The target was an N-acetyltransferase domain-containing protein from Leminorella, and the sequence shown may be just one domain of it.

Target sequence: MNVILVKTEPDDVWLAESLSQYNTADYYAKYGISWKTHLFTTNWEMRENYRVVYDDTHVGFLMLEAEPESGELYIHDLQLDKAYQRRGIGSQVLTLIERLARQREIQHLRLSVFIDSPAQALYGSRGFVVVNQNESRVSLYKRL

Starting binder, a nanobody: EVQLVESGGGLVQAGGSLRLSCVASGIDIETSMMAWYRQPPGNERDWVATIKDDRSPLADSVKGRFTVSRDNAKNTLYLQMNSLEPEDTATYYCWDATSKIWGQGTLVTVSS

Co-folded model of the target and the binder:
Amino acid sequence: MNVILVKTEPDDVWLAESLSQYNTADYYAKYGISWKTHLFTTNWEMRENYRVVYDDTHVGFLMLEAEPESGELYIHDLQLDKAYQRRGIGSQVLTLIERLARQREIQHLRLSVFIDSPAQALYGSRGFVVVNQNESRVSLYKRL
Amino acid sequence: EVQLVESGGGLVQAGGSLRLSCVASGIDIETSMMAWYRQPPGNERDWVATIKDDRSPLADSVKGRFTVSRDNAKNTLYLQMNSLEPEDTATYYCWDATSKIWGQGTLVTVSS
Repeated sequence: MNVILVKTEPDDVWLAESLSQYNTADYYAKYGISWKTHLFTTNWEMRENYRVVYDDTHVGFLMLEAEPESGELYIHDLQLDKAYQRRGIGSQVLTLIERLARQREIQHLRLSVFIDSPAQALYGSRGFVVVNQNESRVSLYKRL
Repeated sequence: EVQLVESGGGLVQAGGSLRLSCVASGIDIETSMMAWYRQPPGNERDWVATIKDDRSPLADSVKGRFTVSRDNAKNTLYLQMNSLEPEDTATYYCWDATSKIWGQGTLVTVSS
């Protein structure tokens, strides 16, 4: 397995914001959503964040939130550099997330993606199902 | 050693224009993800624009007024700011994703 998750350092927030903005800018424009730096940085400070490392290269970021009372883990953001997308790295990250969830006795994984995001195919192939949808996003769920 | 040096800030009337420059040394900006941020007085830094490869997303508040570009031969990132508004008053920072280095910032003041 060539992918590991490494705890972030404080200054990683700016790289994470830049990557997330860059990858999602077209969806934000399409759906009329404004990007707010303070919203991203506030959420980053409240979440459990990892750098995605592939063959010693920092290729992306992962933002998680565990809610032990409900046994749930939320994948708030998973972004990979476009040069490293569609190489199976996302699937390897999901394997690591599932391992982490099981170690914590968490049984429910949740996330949302834009309706027209190709990431739906990744999550579908990993057993996630659609549980809700609005004008711009689908909510996805998997029971471990 | 990586350095980013911003310049081009100053006082300008509303409706005016400024071009900010960020001269980089110690990195090759052609292959980097770079960004402009701004910090209004008494507020947190806000994202303004990113440039990577052939795309340069912009914040909604500056779309149509600001343009990001780079001159790879001069290793310089630019922010062209047109139709400036008092709300654009801020210290503008250049940031490079590869090195994770910030510039020192350049102050832009837009008077009404």

The site centered on a target helix carrying Trp14, Leu15, Ser18, Gln21 and Tyr22, with Ser34 to Thr37 nearby. Numbering is sequential along each chain rather than by an antibody scheme. All structures and binding effects were computed by a model, not measured. Each design edited the nanobody and was compared with the template, the best design up to that point.

## Design 1: positions 35 and 57

The first edits were p.Ala35Asn in CDR1 and p.Pro57Asn in CDR2. Ala35 had no stable contact, while Pro57 rested on target Tyr22 and Ala25. Predicted binding improved, and this became the template. Asn35 grazed target Ser18 and Gln21, and Asn57 retained Ala25. Elsewhere, binder Thr50 reached target Tyr22 and binder Lys100 hydrogen-bonded to target His58. Neither edit can be credited separately.

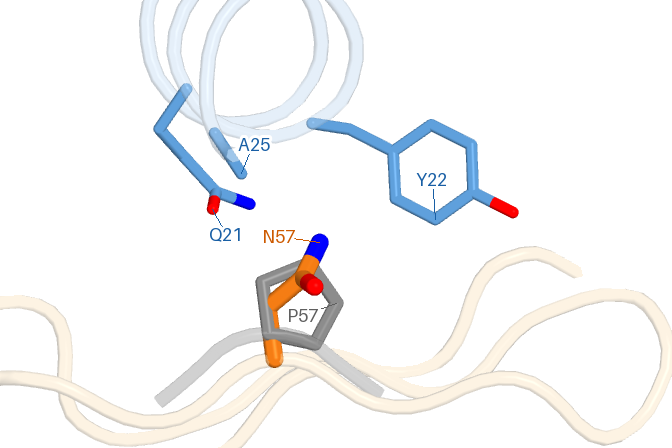
The p.Pro57Asn edit, old side chain gray and new orange, with target Gln21, Tyr22 and Ala25 in blue. These views use one predicted model apiece and draw its polar contacts as dashes; the text counts only contacts that most of the models share.

## Design 2: positions 35 and 52

Here p.Asn35Ile accompanied p.Lys52Asp in CDR2, where lysine lay against target Tyr22 and made a backbone hydrogen bond with it. Predicted binding was sharply reduced. The model could not place the nanobody reliably. A short, acidic residue may cover the tyrosine poorly, though isoleucine could also be responsible.

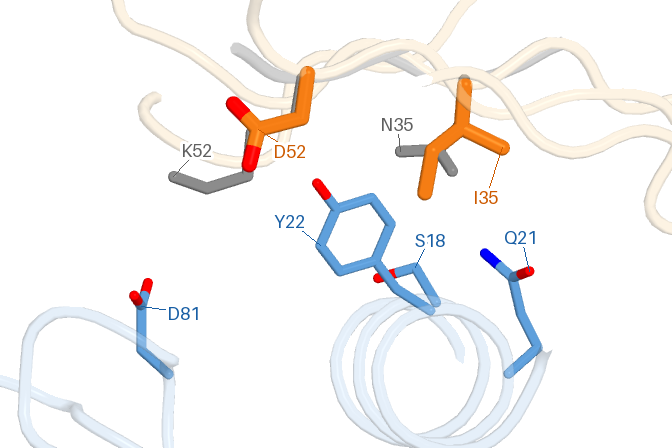
The p.Lys52Asp and p.Asn35Ile edits, overlaid on the template's pose, with target Ser18, Gln21, Tyr22 and Asp81.

## Design 3: positions 55 and 57

In CDR2, p.Arg55Ser removed a positive charge near target Lys82, and p.Asn57Phe replaced the residue touching target Ala25. The pair underperformed in silico. Phe57 covered target Tyr22 and Ala25, but Ser55 only brushed Tyr22, and binder Thr50 lost it. The added ring may not have offset these changes.

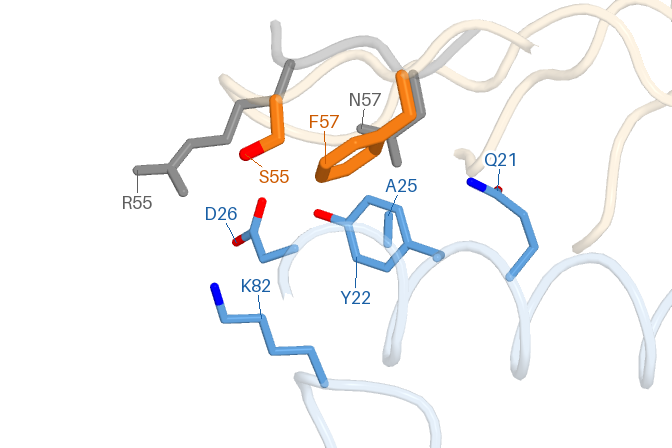
The p.Asn57Phe and p.Arg55Ser edits near target Tyr22, Ala25, Asp26 and Lys82.

## Design 4: positions 35 and 50

This design combined p.Asn35Pro with p.Thr50Ile in CDR2, where threonine hydrogen-bonded to target Gln21 and touched Tyr22. Predicted binding was essentially unchanged, so the template stayed. Ile50 leaned on target Ser18, which Pro35 skimmed. New packing perhaps balanced the lost hydrogen bond.

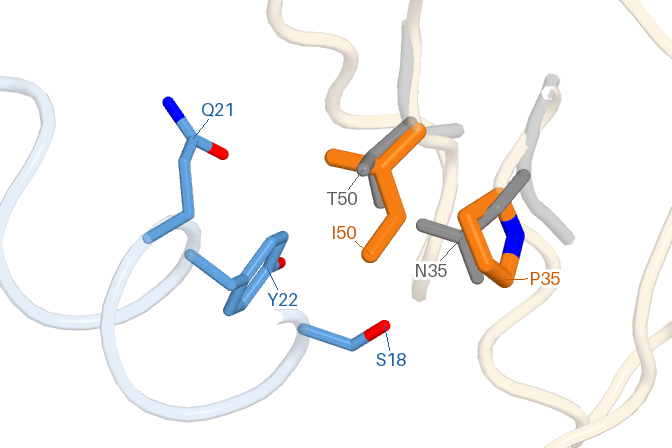
The p.Thr50Ile and p.Asn35Pro edits beside target Ser18, Gln21 and Tyr22.

## Design 5: position 33

The CDR1 edit p.Met33Pro replaced a side chain lying across target Ser18 and Tyr22. It was expected to hurt binding badly. No dependable pose emerged, probably because proline lacks methionine's reach and constrains the backbone.

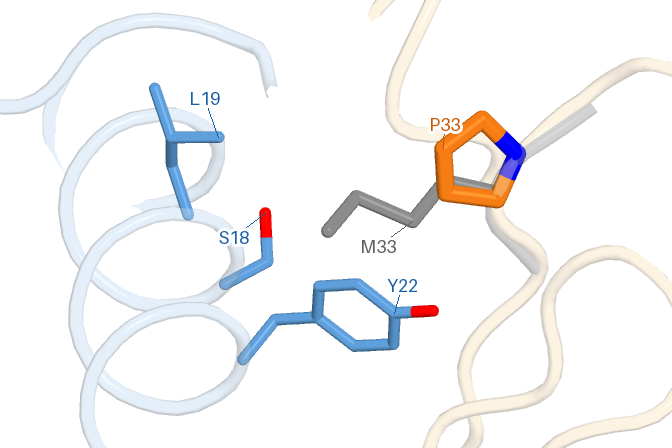
The p.Met33Pro edit, overlaid on the template's pose, with target Ser18, Leu19 and Tyr22.

## Design 6: position 32

Next came p.Ser32Phe, at a CDR1 position with no persistent target contact. Predicted binding fell steeply. Phe32 found no partner either, yet binder Lys52 and Lys100 lost their hydrogen bonds to target Tyr22 and His58. The bulky ring may have disturbed the loop's shape.

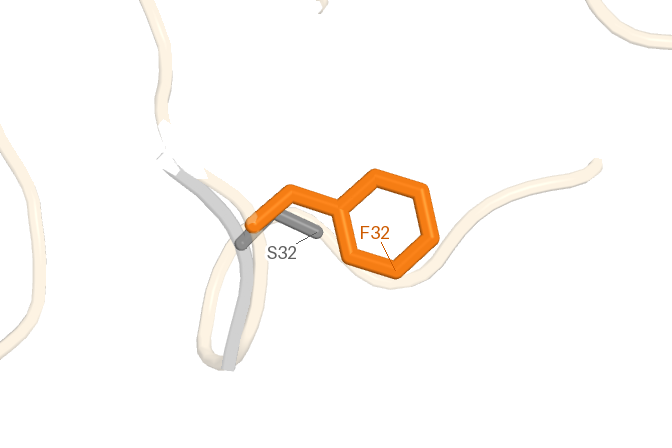
The p.Ser32Phe edit, with no target residue close enough to draw.

## Design 7: positions 52 and 57

With p.Lys52Gln and p.Asn57Pro, the residues meeting target Tyr22 and Ala25, respectively, were both replaced. The design roughly matched the template in silico and was not kept. Gln52 preserved lysine's contacts, Pro57 touched both target residues, and binder Asp53 formed a salt bridge with target Lys82. Position 52 apparently did not need a positive charge.

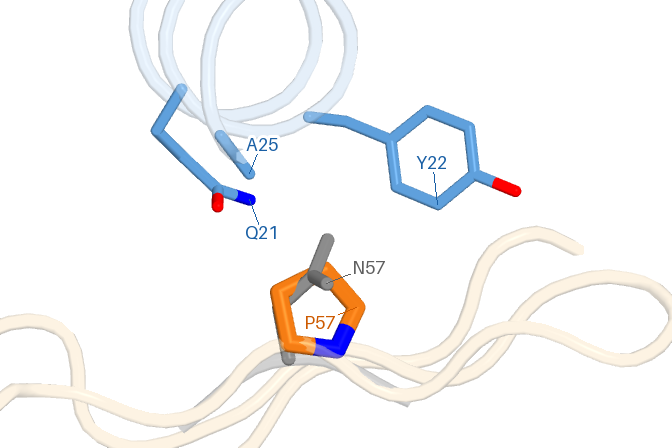
The p.Asn57Pro edit near target Gln21, Tyr22 and Ala25.

## Design 8: positions 52 and 97

The edit p.Lys52Tyr, facing target Tyr22, came with p.Ala97Leu in CDR3, where alanine scarcely reached target Leu15 and Ser18. Predicted binding held about level, leaving the template in place. Tyr52 kept lysine's contacts and hydrogen-bonded to target Asp81, while Leu97 met target Leu15, Leu19 and Asp81. Binder Asp53 again paired with target Lys82. These richer contacts do not explain the flat result.

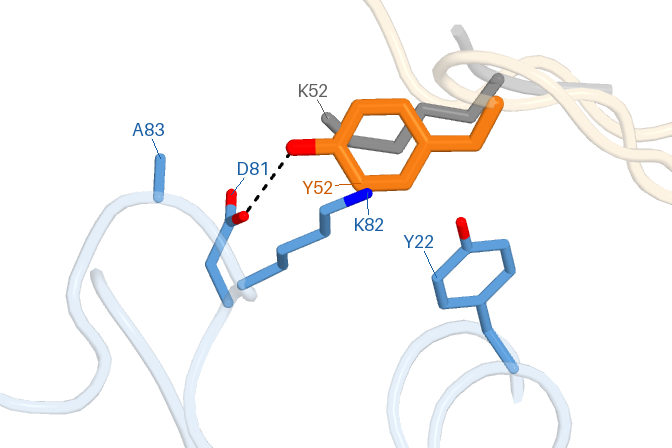
The p.Lys52Tyr edit with target Tyr22, Asp81, Lys82 and Ala83.

## Design 9: positions 55 and 97

Here p.Arg55Asn neutralized the charge near target Lys82, and p.Ala97Ser added a hydroxyl near target Leu15 and Ser18. Together they were expected to hurt considerably. Asn55 touched target Tyr22, binder Thr50 lost it, and Ser97 only grazed target Leu15. Losing arginine or putting a polar group beside leucine could each have contributed.

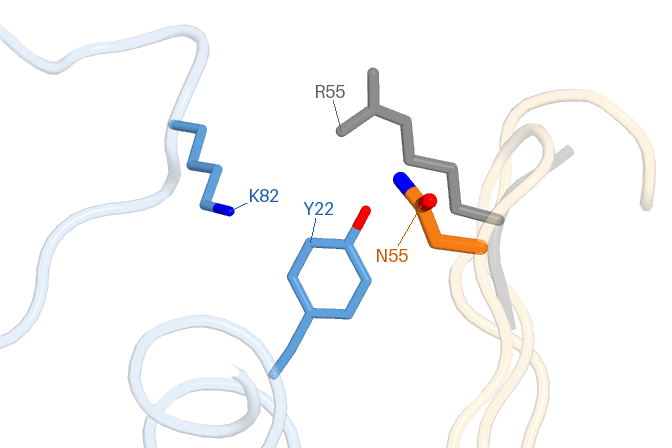
The p.Arg55Asn edit near target Tyr22 and Lys82.

## Design 10: position 55

On its own, p.Arg55Asp reversed the charge beside target Lys82. Predicted binding was reduced. Asp55 made no salt bridge and only skimmed target Tyr22, with which binder Thr50 lost its packing and Lys52 its hydrogen bond. Target Asp26, arginine's partner in the starting design, may have made an acid unwelcome here.

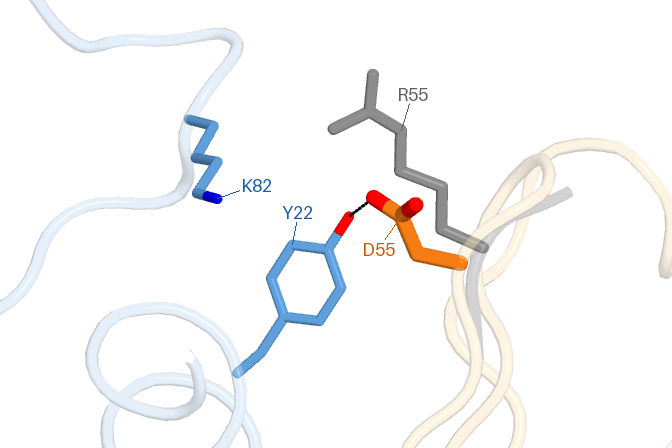
The p.Arg55Asp edit near target Tyr22 and Lys82.

## Design 11: position 97

The edit p.Ala97Asp replaced the small side chain bordering target Leu15 and Ser18. It greatly underperformed in silico. The pose became uncertain, plausibly because burying a charge against leucine is costly.

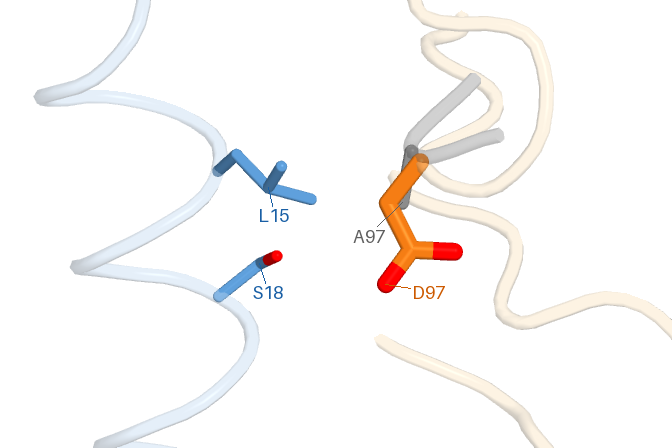
The p.Ala97Asp edit with target Leu15 and Ser18.

## Design 12: positions 33 and 100

This design paired p.Met33Leu, over target Ser18 and Tyr22, with p.Lys100Arg in CDR3. Lys100 made a salt bridge with target Asp12 and hydrogen-bonded to His58, but sat near the positive target Arg51. The pair outperformed the template in silico and replaced it. Leu33 kept methionine's contacts. Arg100 lay against target Leu15 and His58, hydrogen-bonding to the histidine, including its backbone. Binder Asn35 gained a hydrogen bond to target Ser18, while Lys52 lost its bond to Tyr22. Arginine's broad, donor-rich tip may have helped, although neither edit was tested alone.

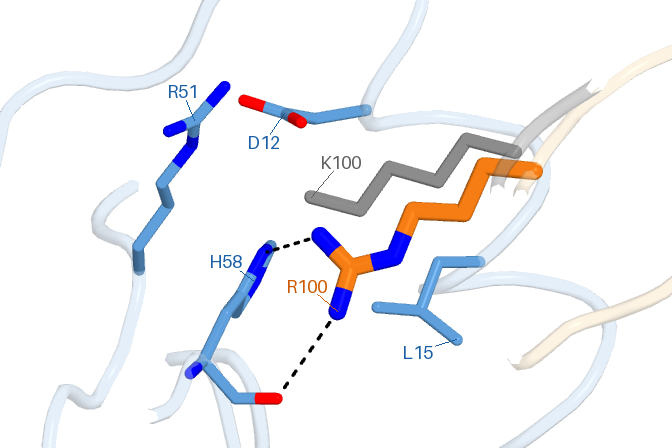
The p.Lys100Arg edit among target Asp12, Leu15, Arg51 and His58.

## Design 13: positions 33 and 57

The edits p.Leu33Pro and p.Asn57His altered the residues covering target Ser18, Tyr22 and Ala25. A large drop in binding was predicted. No reliable pose was found, as in design 5, so proline could have been enough to cause it.

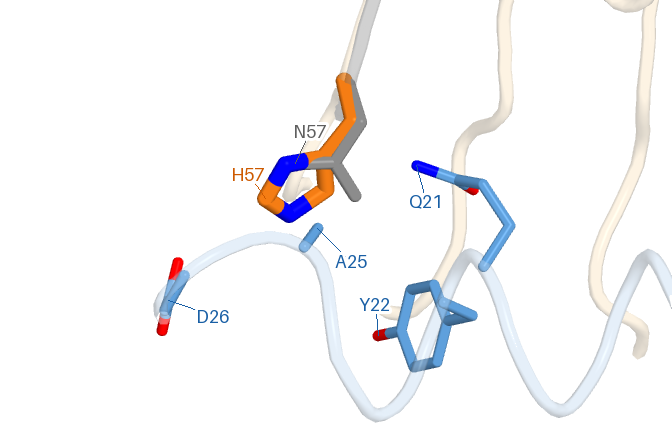
The p.Asn57His edit, overlaid on the template's pose, with target Gln21, Tyr22, Ala25 and Asp26.

## Design 14: positions 55 and 95

In this template, Arg55 touched target Tyr22 and formed a salt bridge with Asp26, while Trp95 in CDR3 spanned target Trp14, Leu15 and Ser18. Applying p.Arg55Val and p.Trp95Ile strongly reduced predicted binding. Val55 and Ile95 just brushed target Tyr22 and Trp14, respectively, and binder Arg100 lost its hydrogen bonds to target His58. Both replacements were probably too small.

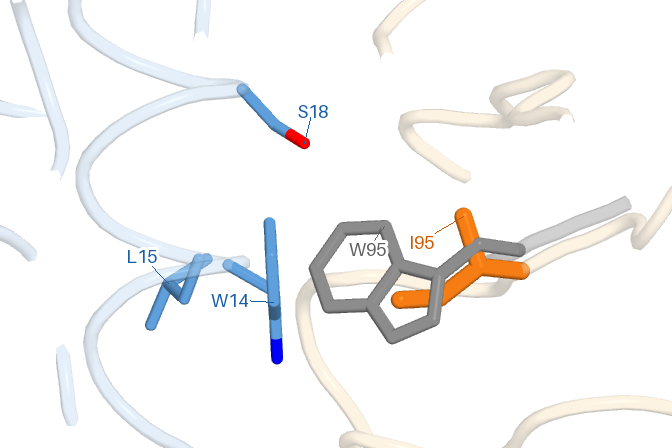
The p.Trp95Ile edit against target Trp14, Leu15 and Ser18.

## Design 15: positions 33 and 55

Here p.Leu33Phe enlarged the residue on target Ser18 and Tyr22, and p.Arg55Pro replaced the partner of target Asp26. The combination was expected to hurt severely. Phe33 additionally reached target Leu19, but Pro55 had no lasting contact. The missing salt bridge, a stiffened loop or crowding by phenylalanine might account for this.

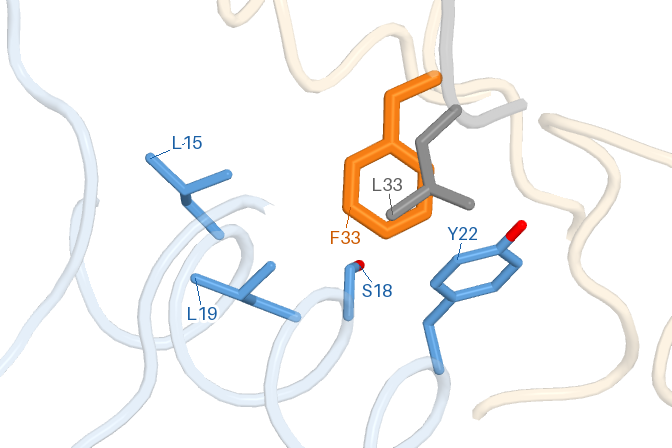
The p.Leu33Phe edit with target Leu15, Ser18, Leu19 and Tyr22.

## Design 16: positions 33 and 57

The edits p.Leu33Val and p.Asn57Ser shortened the side chains on target Ser18, Tyr22 and Ala25. This design underperformed by a wide margin in silico. Its placement was uncertain. Valine, like proline, may be too short at position 33, though serine's share is unknown.

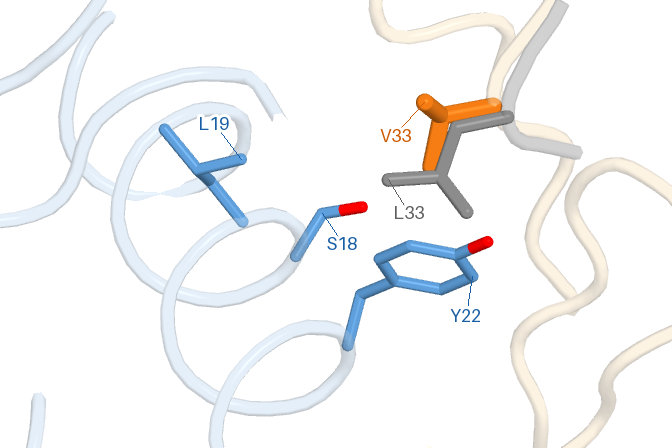
The p.Leu33Val edit, overlaid on the template's pose, with target Ser18, Leu19 and Tyr22.

## Design 17: positions 95 and 100

In CDR3, p.Trp95Phe changed the ring over target Trp14, Leu15 and Ser18, and p.Arg100Leu replaced the residue on target Leu15 and His58. Predicted binding barely moved, and the template stood. Phe95 retained target Trp14 and Leu15, and Leu100 only Leu15. Binder Leu33 and Ala97 gained packing on target Leu19 and Leu15, respectively, perhaps compensating for the loss of His58.

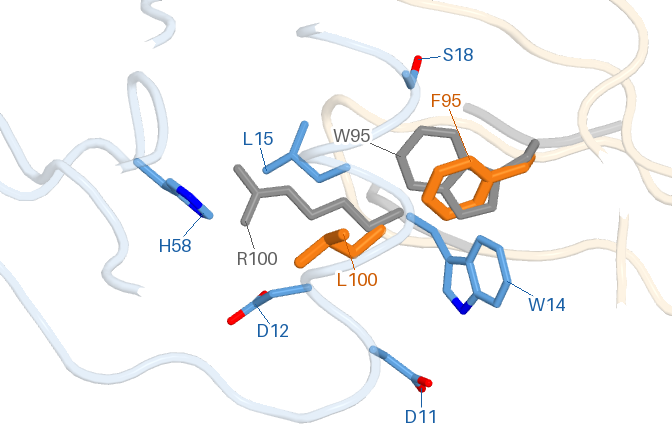
The p.Arg100Leu and p.Trp95Phe edits near target Asp12, Trp14, Leu15, Ser18 and His58.

## Design 18: position 52

The edit p.Lys52Tyr was made alone, where lysine now simply rested on target Tyr22. It was expected to help, and became the template. Tyr52 kept that packing, restored the backbone hydrogen bond and hydrogen-bonded to target Asp81. Binder Asp53 paired with target Lys82, although Thr50 lost Tyr22. A ring tipped with a hydroxyl seems to suit this mixed aromatic and charged patch. Design 8 showed no such gain, possibly because of Leu97 or its different template.

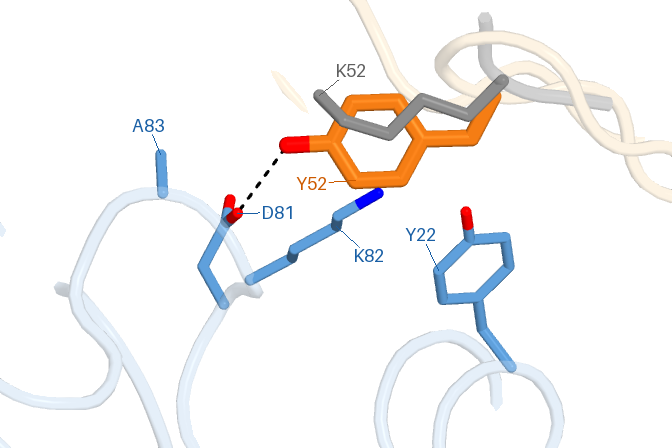
The p.Lys52Tyr edit with target Tyr22, Asp81, Lys82 and Ala83.

## What the target wants

Design 18 was the best overall, with a confidently modelled interface and predicted binding far above the start. It carried p.Met33Leu, p.Ala35Asn, p.Lys52Tyr, p.Pro57Asn and p.Lys100Arg.

Final sequence: EVQLVESGGGLVQAGGSLRLSCVASGIDIETSLMNWYRQPPGNERDWVATIYDDRSNLADSVKGRFTVSRDNAKNTLYLQMNSLEPEDTATYYCWDATSRIWGQGTLVTVSS

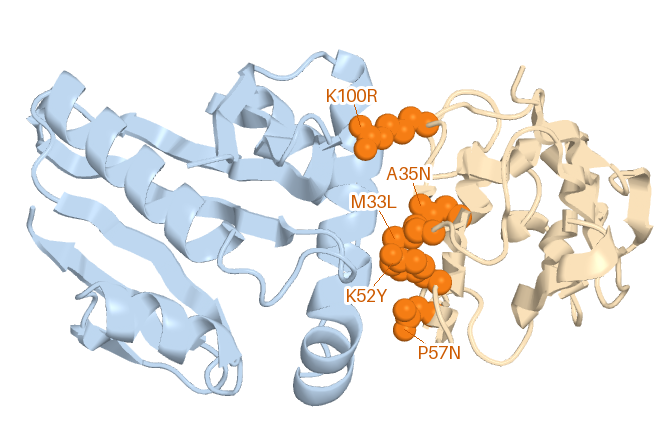
The final complex, target pale blue and binder pale orange, with side chains that differ from the start as orange spheres.

The predictions favored covering the target helix with substantial nonpolar side chains: leucine or methionine at binder position 33, over Ser18 and Tyr22, and an aromatic at 95, over Trp14 and Leu15. They also favored tyrosine at 52, linking target Tyr22 and Asp81, and keeping Arg55 opposite target Asp26. Binder Asn35, Thr50, Asp53 and Arg100 supplied polar contacts to target Ser18, Gln21, Lys82 and His58, respectively, though positions 35, 50 and 100 tolerated nonpolar replacements in paired edits.

The nanobody's framework also carried the interface, untested by any edit. Tyr37 and Trp102 lay on target Trp14, with Tyr37 hydrogen-bonding to Glu17. Trp47 met target Gln21, Trp35 and Thr37, and Asp60 hydrogen-bonded to target Ser34.

The predictions argued against proline at binder position 33, a bulky ring at 32, and aspartate at 55 or 97. Every design that replaced Arg55 fared worse in silico, as did paired edits placing valine at 33 or isoleucine at 95.